# Fitting a minibinder to RimI, side chain by side chain

How do you grip a surface where oily side chains sit among charged ones? Covering a nonpolar patch usually pays, but taking water away from a charge is costly unless a partner replaces it. That is our problem on the ribosomal protein S18 acetylase RimI from Amycolatopsis.

Here is the target: MVHVRRLTPDDARVLREIRLRALTETPENFGSLAAVERAKPDDEWRDWLRDRAWFAAFDDEDVAVALVCGWPAEREWLVFSMWVAPQARGRGVAVRLMDAVREAAEEAGAEAIGLHVFEGNDRARRVYERLGFVHTGESEVIAGKGRRNRMRLALTRE

And here is our starting minibinder, 66 residues long: SRLETFIRAVEAADLTSEQVKSLVFNFVRDVALSAKAHGESLRGVFSDDFFRQLRELEDKFEERER

Structure prediction before any mutation:
């Protein structure tokens, strides 16, 4: 039903639209706000696409319904911006997006991927646990947002 | 600049001081990760003036709530 692909700098409009939707609909799950990101100029959206590994899932009408970002790093990539629209939930879309990030990180030679999940976001936590992420025991408090816990998935199985 | 754009956007929004602190934290992290991705020195990007402007932004919203 959906297809996943990596976004390129030519996808700036697509990224802007789904990112702002995610921030508007579930602001409690993000460290940023739609009001602030709406002001981001086109060249910064293109920089994000150039510098980071963004993936989106599209429905049969070519509408983006889910998003994830992998931030490249030498040893451990960080995952941000995981969001699935309500009408696309429960269909394994988050798993497919995470697989895309994992494959990109593996291709780049990273040893792991890591992420933070806010306490109370049990849906996301359960997905990450099923994908093999383990809690590191580290957490941080984000002013105005709450506590989020670090999780990690090792890629060095050999 | 990226900093000026961020400050203008925050000033234009109706935000609490806690929301501003969260946004500043996120913005600094984004700048740091982008600098690393481009092989740029954090010392050159994180000047005293850079942090001064962000602290002034935070102080502005804190004063509104006194």
């Amino acid at each position: 039903m959906v297809h996943v692909r990596r976004l390129t700098p030519d996808d700036a409009r697509v990224l802007r639209e789904i990112r702002l939707r995610a921030l508007t609909e579930t602001p409690e799950n993000f460290g940023s706000l739609a009001a602030v990101e709406r002001a981001k100029p086109d060249d910064e959206w293109r920089d994000w696409l150039r510098d980071r590994a963004w993936f989106a899932a599209f429905d049969d009408e070519d509408v983006a319904v889910a998003l994830v970002c992998g931030w490249p790093a030498e040893r451990e990539w960080l995952v941000f911006s995981m969001w699935v629209a309500p009408q696309a939930r429960g269909r394994g879309v988050a798993v497919r997006l995470m697989d895309a990030v994992r494959e990109a990180a593996e291709e780049a030679g990273a040893e792991a991927i890591g992420l933070h999940v806010f306490e109370g976001n049990d849906r996301a936590r359960r997905v990450y646990e099923r994908l093999g992420f383990v809690h590191t025991g580290e957490s941080e408090v984000i002013a105005g947002k709450g506590r989020r816990n670090r999780m990690r998935l090792a890629l060095t199985r050999e | 600049s990226r900093l000026e754009t961020f400050i203008r956007a925050v000033e234009a929004a109706d935000l609490t001081s806690e929301q501003v602190k969260s946004l500043v934290f996120n913005f600094v992290r984004d700048v740091a990760l982008s600098a690393k991705a481009h092989g740029e020195s954090l010392r050159g990007v994180f000047s005293d003036d850079f942090f001064r402007q962000l602290r002034e932004l935070e102080d502005k919203f804190e004063e509104r709530e006194r």

Every structure and binding effect we discuss is computed rather than measured. We compare each mutant with the best design so far, which we call the parent sequence.

## Glu18Gln

For the binder in complex with RimI, Glu18Gln is predicted to be affinity-neutral. Glutamate and glutamine alike only graze target Ala143 and Gly144 from the binder's second helix, so this charge seems to contribute little.

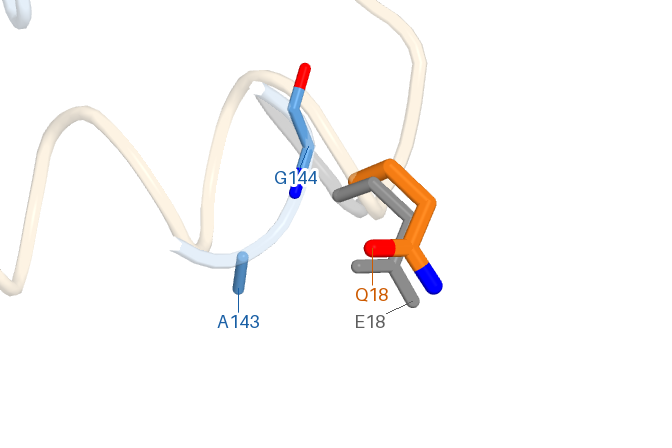
Glu18Gln beside target Ala143 and Gly144, with the old side chain gray, the new one orange and target residues blue. Here and below, any dashes link polar atoms that lie close in one sampled model; the text goes by what most predictions agree on, which may be fewer bonds.

## Arg29Leu

Here we model Arg29Leu, and it appears to leave binding about unchanged. On the second helix, arginine rests against target Phe80 but also near the positive target Arg148. Leucine makes no lasting contact, so lost packing and relieved repulsion may cancel.

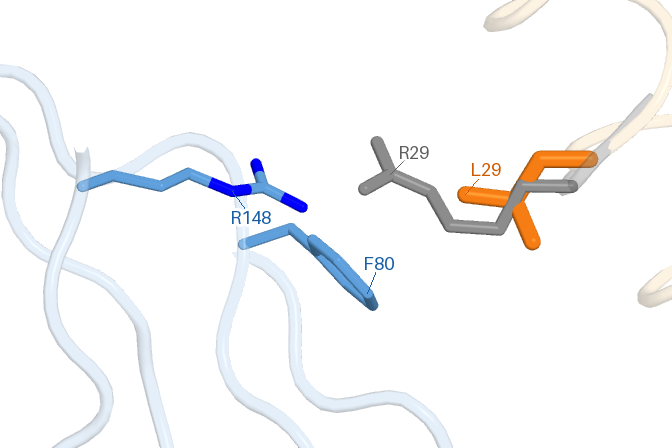
Arg29Leu with target Phe80 and Arg148.

## Arg2Asp/Ala9Leu/Arg29Gly

Relative to the parent sequence, Arg2Asp/Ala9Leu/Arg29Gly makes the predicted interaction far weaker. On the first helix, Arg2 originally meets target Glu44 and Ala9 meets target Val36, while Arg29 lies against target Phe80. The mutant cannot be placed reliably. An acid facing an acid, crowding by leucine and a helix loosened by glycine are all possible causes.

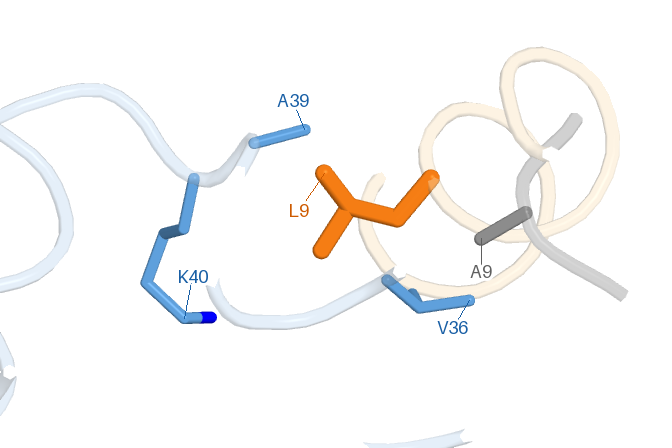
Ala9Leu with target Val36, Ala39 and Lys40.

## Ala13Trp/Glu18Trp/Ser22Trp

Against the target, Ala13Trp/Glu18Trp/Ser22Trp is predicted to perform worse than the parent sequence. The original contacts are light: Ala13, in a binder loop, brushes target Ala35, while Glu18 and Ser22 skim the region around target Ala143. The tryptophans may be too bulky, but we have no dependable structure to check.

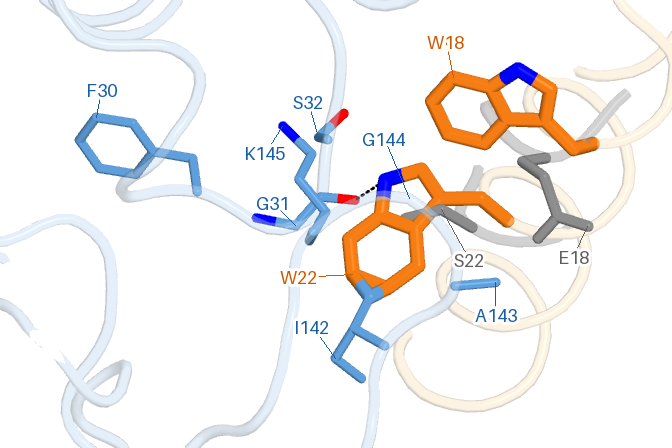
Ser22Trp and Glu18Trp near target Gly31, Ile142, Ala143 and Gly144.

## Leu33His

Leu33His is computed to reduce affinity. The binder's Leu33, on the second helix, sits against target Trp71 and Phe80. How the mutant docks is uncertain, but histidine's small, polar ring plausibly covers this aromatic patch less well.

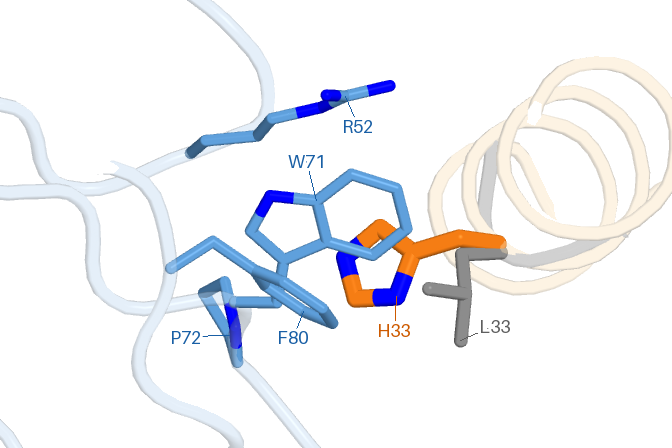
Leu33His laid onto the parent's pose, with target Arg52, Trp71, Pro72 and Phe80.

## Ala9Glu/Gln19Tyr/Arg29Tyr

When we model Ala9Glu/Gln19Tyr/Arg29Tyr, binding appears impaired. In the parent sequence these positions touch the target's Val36, Leu33 and Phe80, respectively, and the new contacts are unresolved. A charge beside valine could be costly, though either tyrosine could also be responsible.

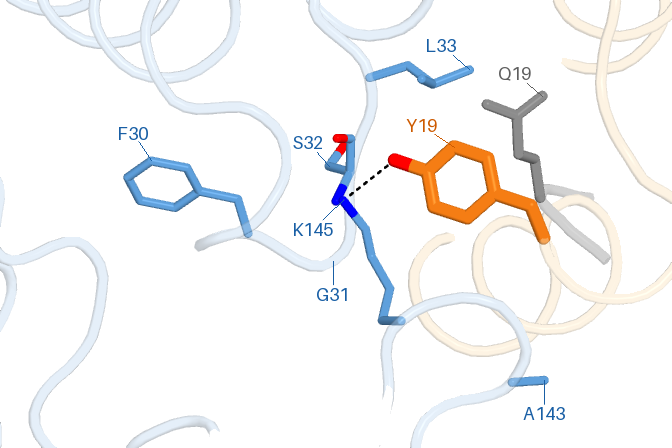
Gln19Tyr with target Phe30, Gly31, Ser32 and Leu33.

## Ala9Phe/Asn26Thr/His38Asn

Ala9Phe/Asn26Thr/His38Asn makes the modeled interaction much weaker than that of the parent sequence. Besides altering the contact with target Val36, it replaces two second-helix residues: Asn26, which lies on target Gly31, and His38, which hydrogen-bonds to target Asp51. No clear binding mode emerges, and we cannot separate the three effects.

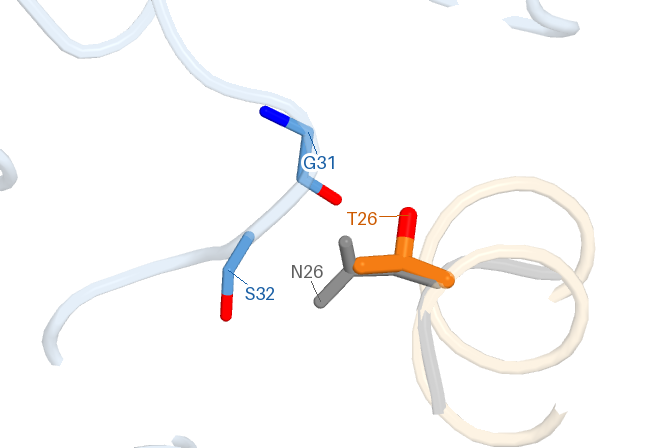
Asn26Thr superimposed on the parent's pose, with target Gly31 and Ser32.

## Asp30Ala

The Asp30Ala form is expected to bind worse than the parent sequence. Asp30, on the second helix, leans on target Trp71. The mutant's placement is doubtful, but alanine may be too short, or lack a polar group that this spot favors.

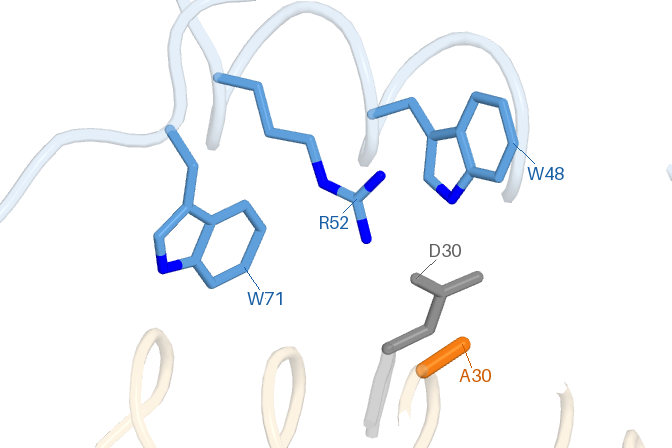
Asp30Ala with target Trp48, Arg52 and Trp71.

## Arg2Trp

Arg2Trp is an affinity-reducing mutation in the prediction. Arginine lies against target Glu44, whereas tryptophan yields no trustworthy complex. We can infer that a flexible, positive side chain suits this acidic neighbor better than a large neutral ring.

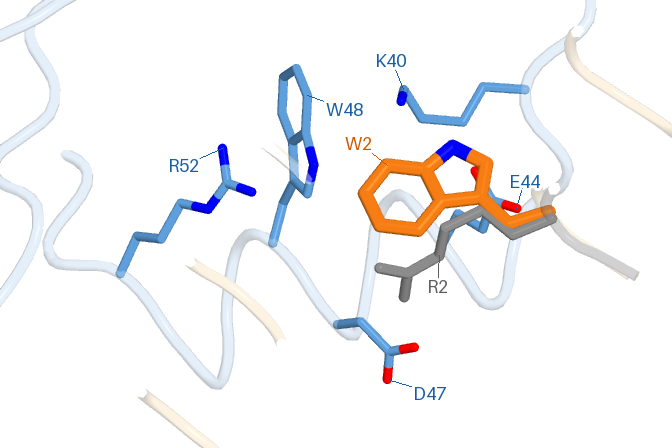
Arg2Trp laid onto the parent's pose, near target Lys40, Glu44 and Trp48.

## Ala9Ser

What we model here is Ala9Ser, and it appears to impair binding. Alanine's methyl group meets target Val36. Serine's contacts are uncertain, but its hydroxyl would probably be a poor match for that nonpolar partner.

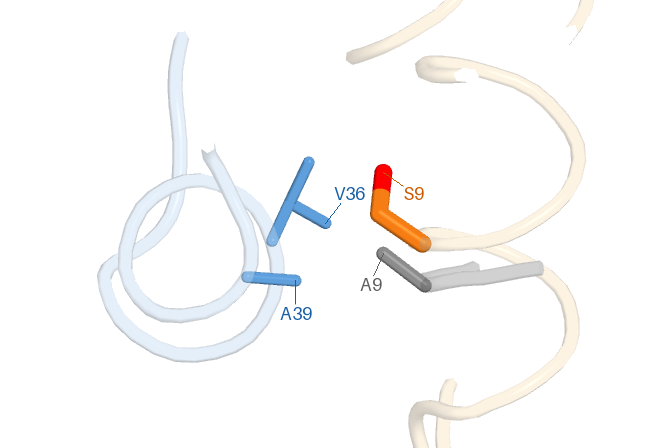
Ala9Ser with target Val36 and Ala39.

## Asp30Asn

Relative to the parent sequence, Asp30Asn makes the predicted interaction neither stronger nor weaker. Contact with target Trp71 fades to a light touch. Since asparagine is tolerated and alanine is not, size or polarity seems to matter more than charge in this background.

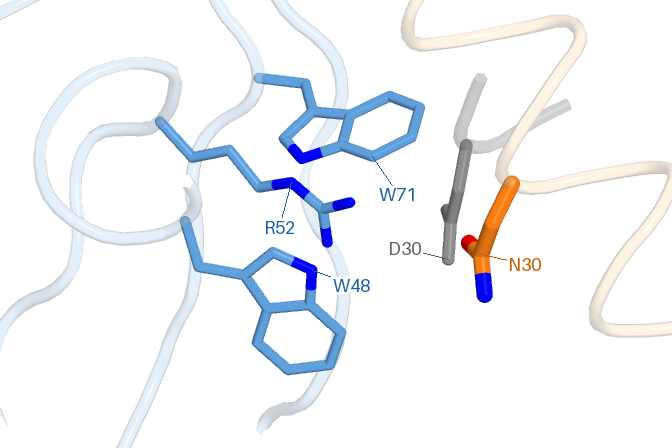
Asp30Asn with target Trp48, Arg52 and Trp71.

## Ser22Ile/Leu23Gln/Asp30Leu

In the calculation, Ser22Ile/Leu23Gln/Asp30Leu performs worse than the parent sequence. Leu23, on the second helix, normally nestles against target Ser32, Leu33 and Val36, so making it polar is a plausible cost. But the mutant has no settled pose, and it also loses polar groups near target Ala143 and Trp71.

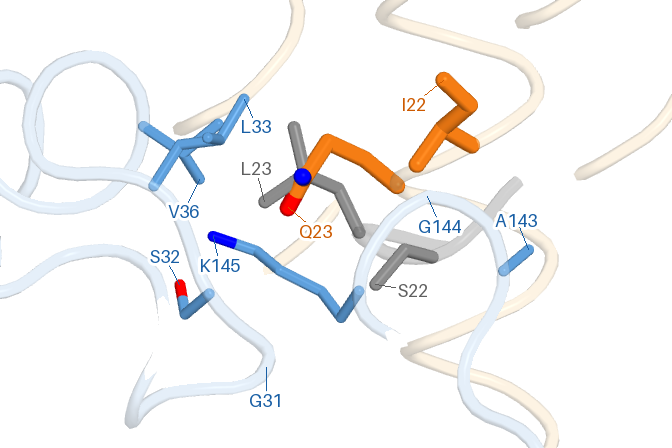
Leu23Gln and Ser22Ile with target Ser32, Leu33, Val36 and Ala143.

## Phe25Asn

Phe25Asn is predicted to be an affinity-neutral mutation. This second-helix position gives up its packing against target Ile142, and binder Arg2 loses its packing on target Glu44. Perhaps in compensation, binder Arg29 forms a salt bridge with target Glu140, and binder Leu33 reaches target Leu78. The starting design is still our parent sequence.

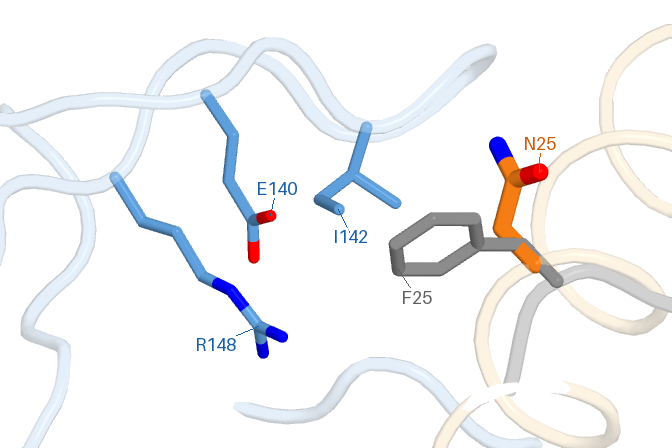
Phe25Asn with target Glu140, Ile142 and Arg148.

## Leu33Trp

Now we model Leu33Trp, and it appears to enhance binding. Where leucine touches target Trp71 and Phe80, tryptophan keeps Trp71 and trades Phe80 for target Asp51, Arg52 and Pro72. Elsewhere, binder Glu18 hydrogen-bonds to the backbone of target Gly144, and binder Arg29 meets target Trp71.

Remember histidine at this position: a ring alone seems insufficient, and the broad, largely nonpolar indole probably makes the difference. This mutant becomes the parent sequence.

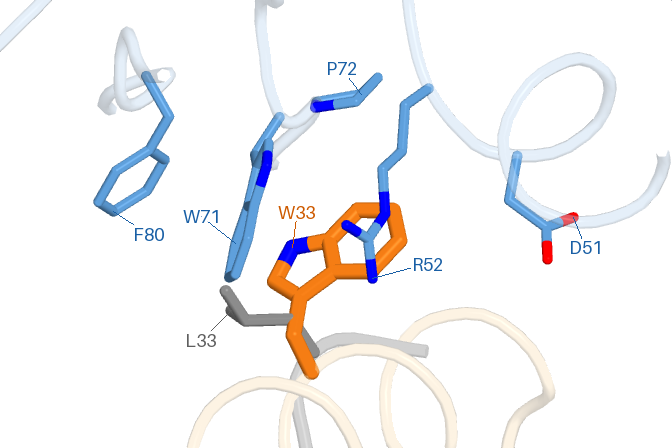
Leu33Trp with target Asp51, Arg52, Trp71, Pro72 and Phe80.

## His38Arg

Relative to the new parent sequence, His38Arg makes the predicted interaction stronger. Histidine hydrogen-bonds to target Asp51, whereas arginine forms salt bridges with both target Asp47 and Asp51. Its longer reach and dependable positive charge likely suit this acidic pair.

Binder Asp30 also gains packing on target Trp48 and a backbone hydrogen bond to target Arg52, although binder Trp33 lets go of Asp51 and binder Arg2 nears the like-charged target Lys40. We carry His38Arg forward.

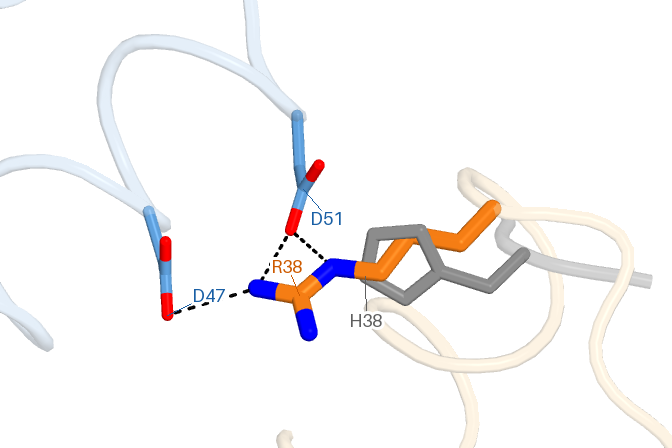
His38Arg with target Asp47 and Asp51.

## Glu18Arg

Against the target, Glu18Arg is predicted to perform on a par with the parent sequence. Arginine settles against target Ala143 and Gly144, which glutamate only brushes in this parent. Closer contact brings no evident benefit, so glutamate stays.

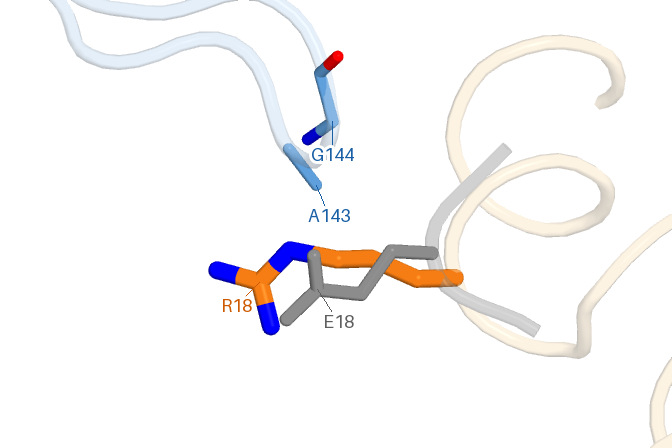
Glu18Arg with target Ala143 and Gly144.

## Ala13Leu/Arg29Gln/Gly44Glu

Ala13Leu/Arg29Gln/Gly44Glu is computed to be affinity-enhancing. Leu13 turns a glancing contact with target Ala35 into packing. Gln29 lies against target Trp71 and removes a positive charge from beside target Arg148. Binder position 44, in a loop, holds no persistent target contact before or after. Better packing and less repulsion could explain the gain, but we cannot credit any single mutation. All three are kept.

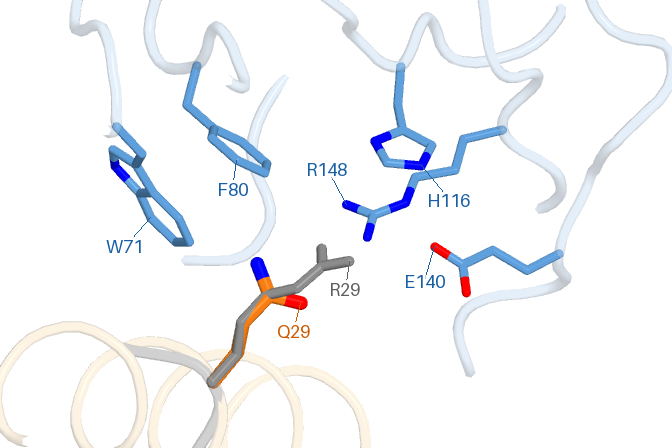
Arg29Gln with target Trp71, Phe80, Glu140 and Arg148.

## Ala13Leu/Arg29Gln/Leu33Trp/His38Arg/Gly44Glu together

Our best design overall, predicted to bind far better than the start, is this: SRLETFIRAVEALDLTSEQVKSLVFNFVQDVAWSAKARGESLREVFSDDFFRQLRELEDKFEERER

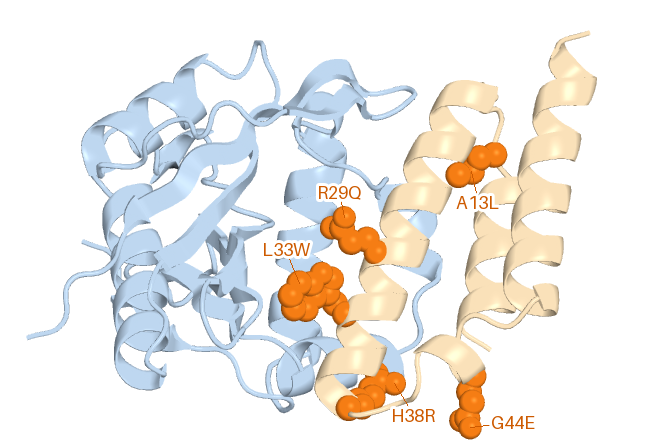
The whole final complex, with the target pale blue, the binder pale orange and side chains that differ from the start as orange spheres.

So what does RimI want from a binder? The final interface is confidently modeled, and the second helix carries most of it. The predictions favor a broad aromatic side chain at binder position 33, against target Trp71, and a long cation at 38, facing target Asp47 and Asp51. At 30 they favor a polar side chain, and the final aspartate hydrogen-bonds to target Trp48 and forms a salt bridge with target Arg52. Binder Leu13, Gln29 and Glu44 are favored as a group.

They also support keeping binder Arg2 opposite target Glu44, and alanine at position 9. Binder Phe6 and Leu23 provide nonpolar cover for target Val36, though neither is tested alone, while positions 18 and 25 tolerate the replacements we see.

Finally, the predictions advise against histidine at binder position 33, alanine at 30, serine at 9 and tryptophan at 2, and against loading the lightly touching positions with several large rings at once.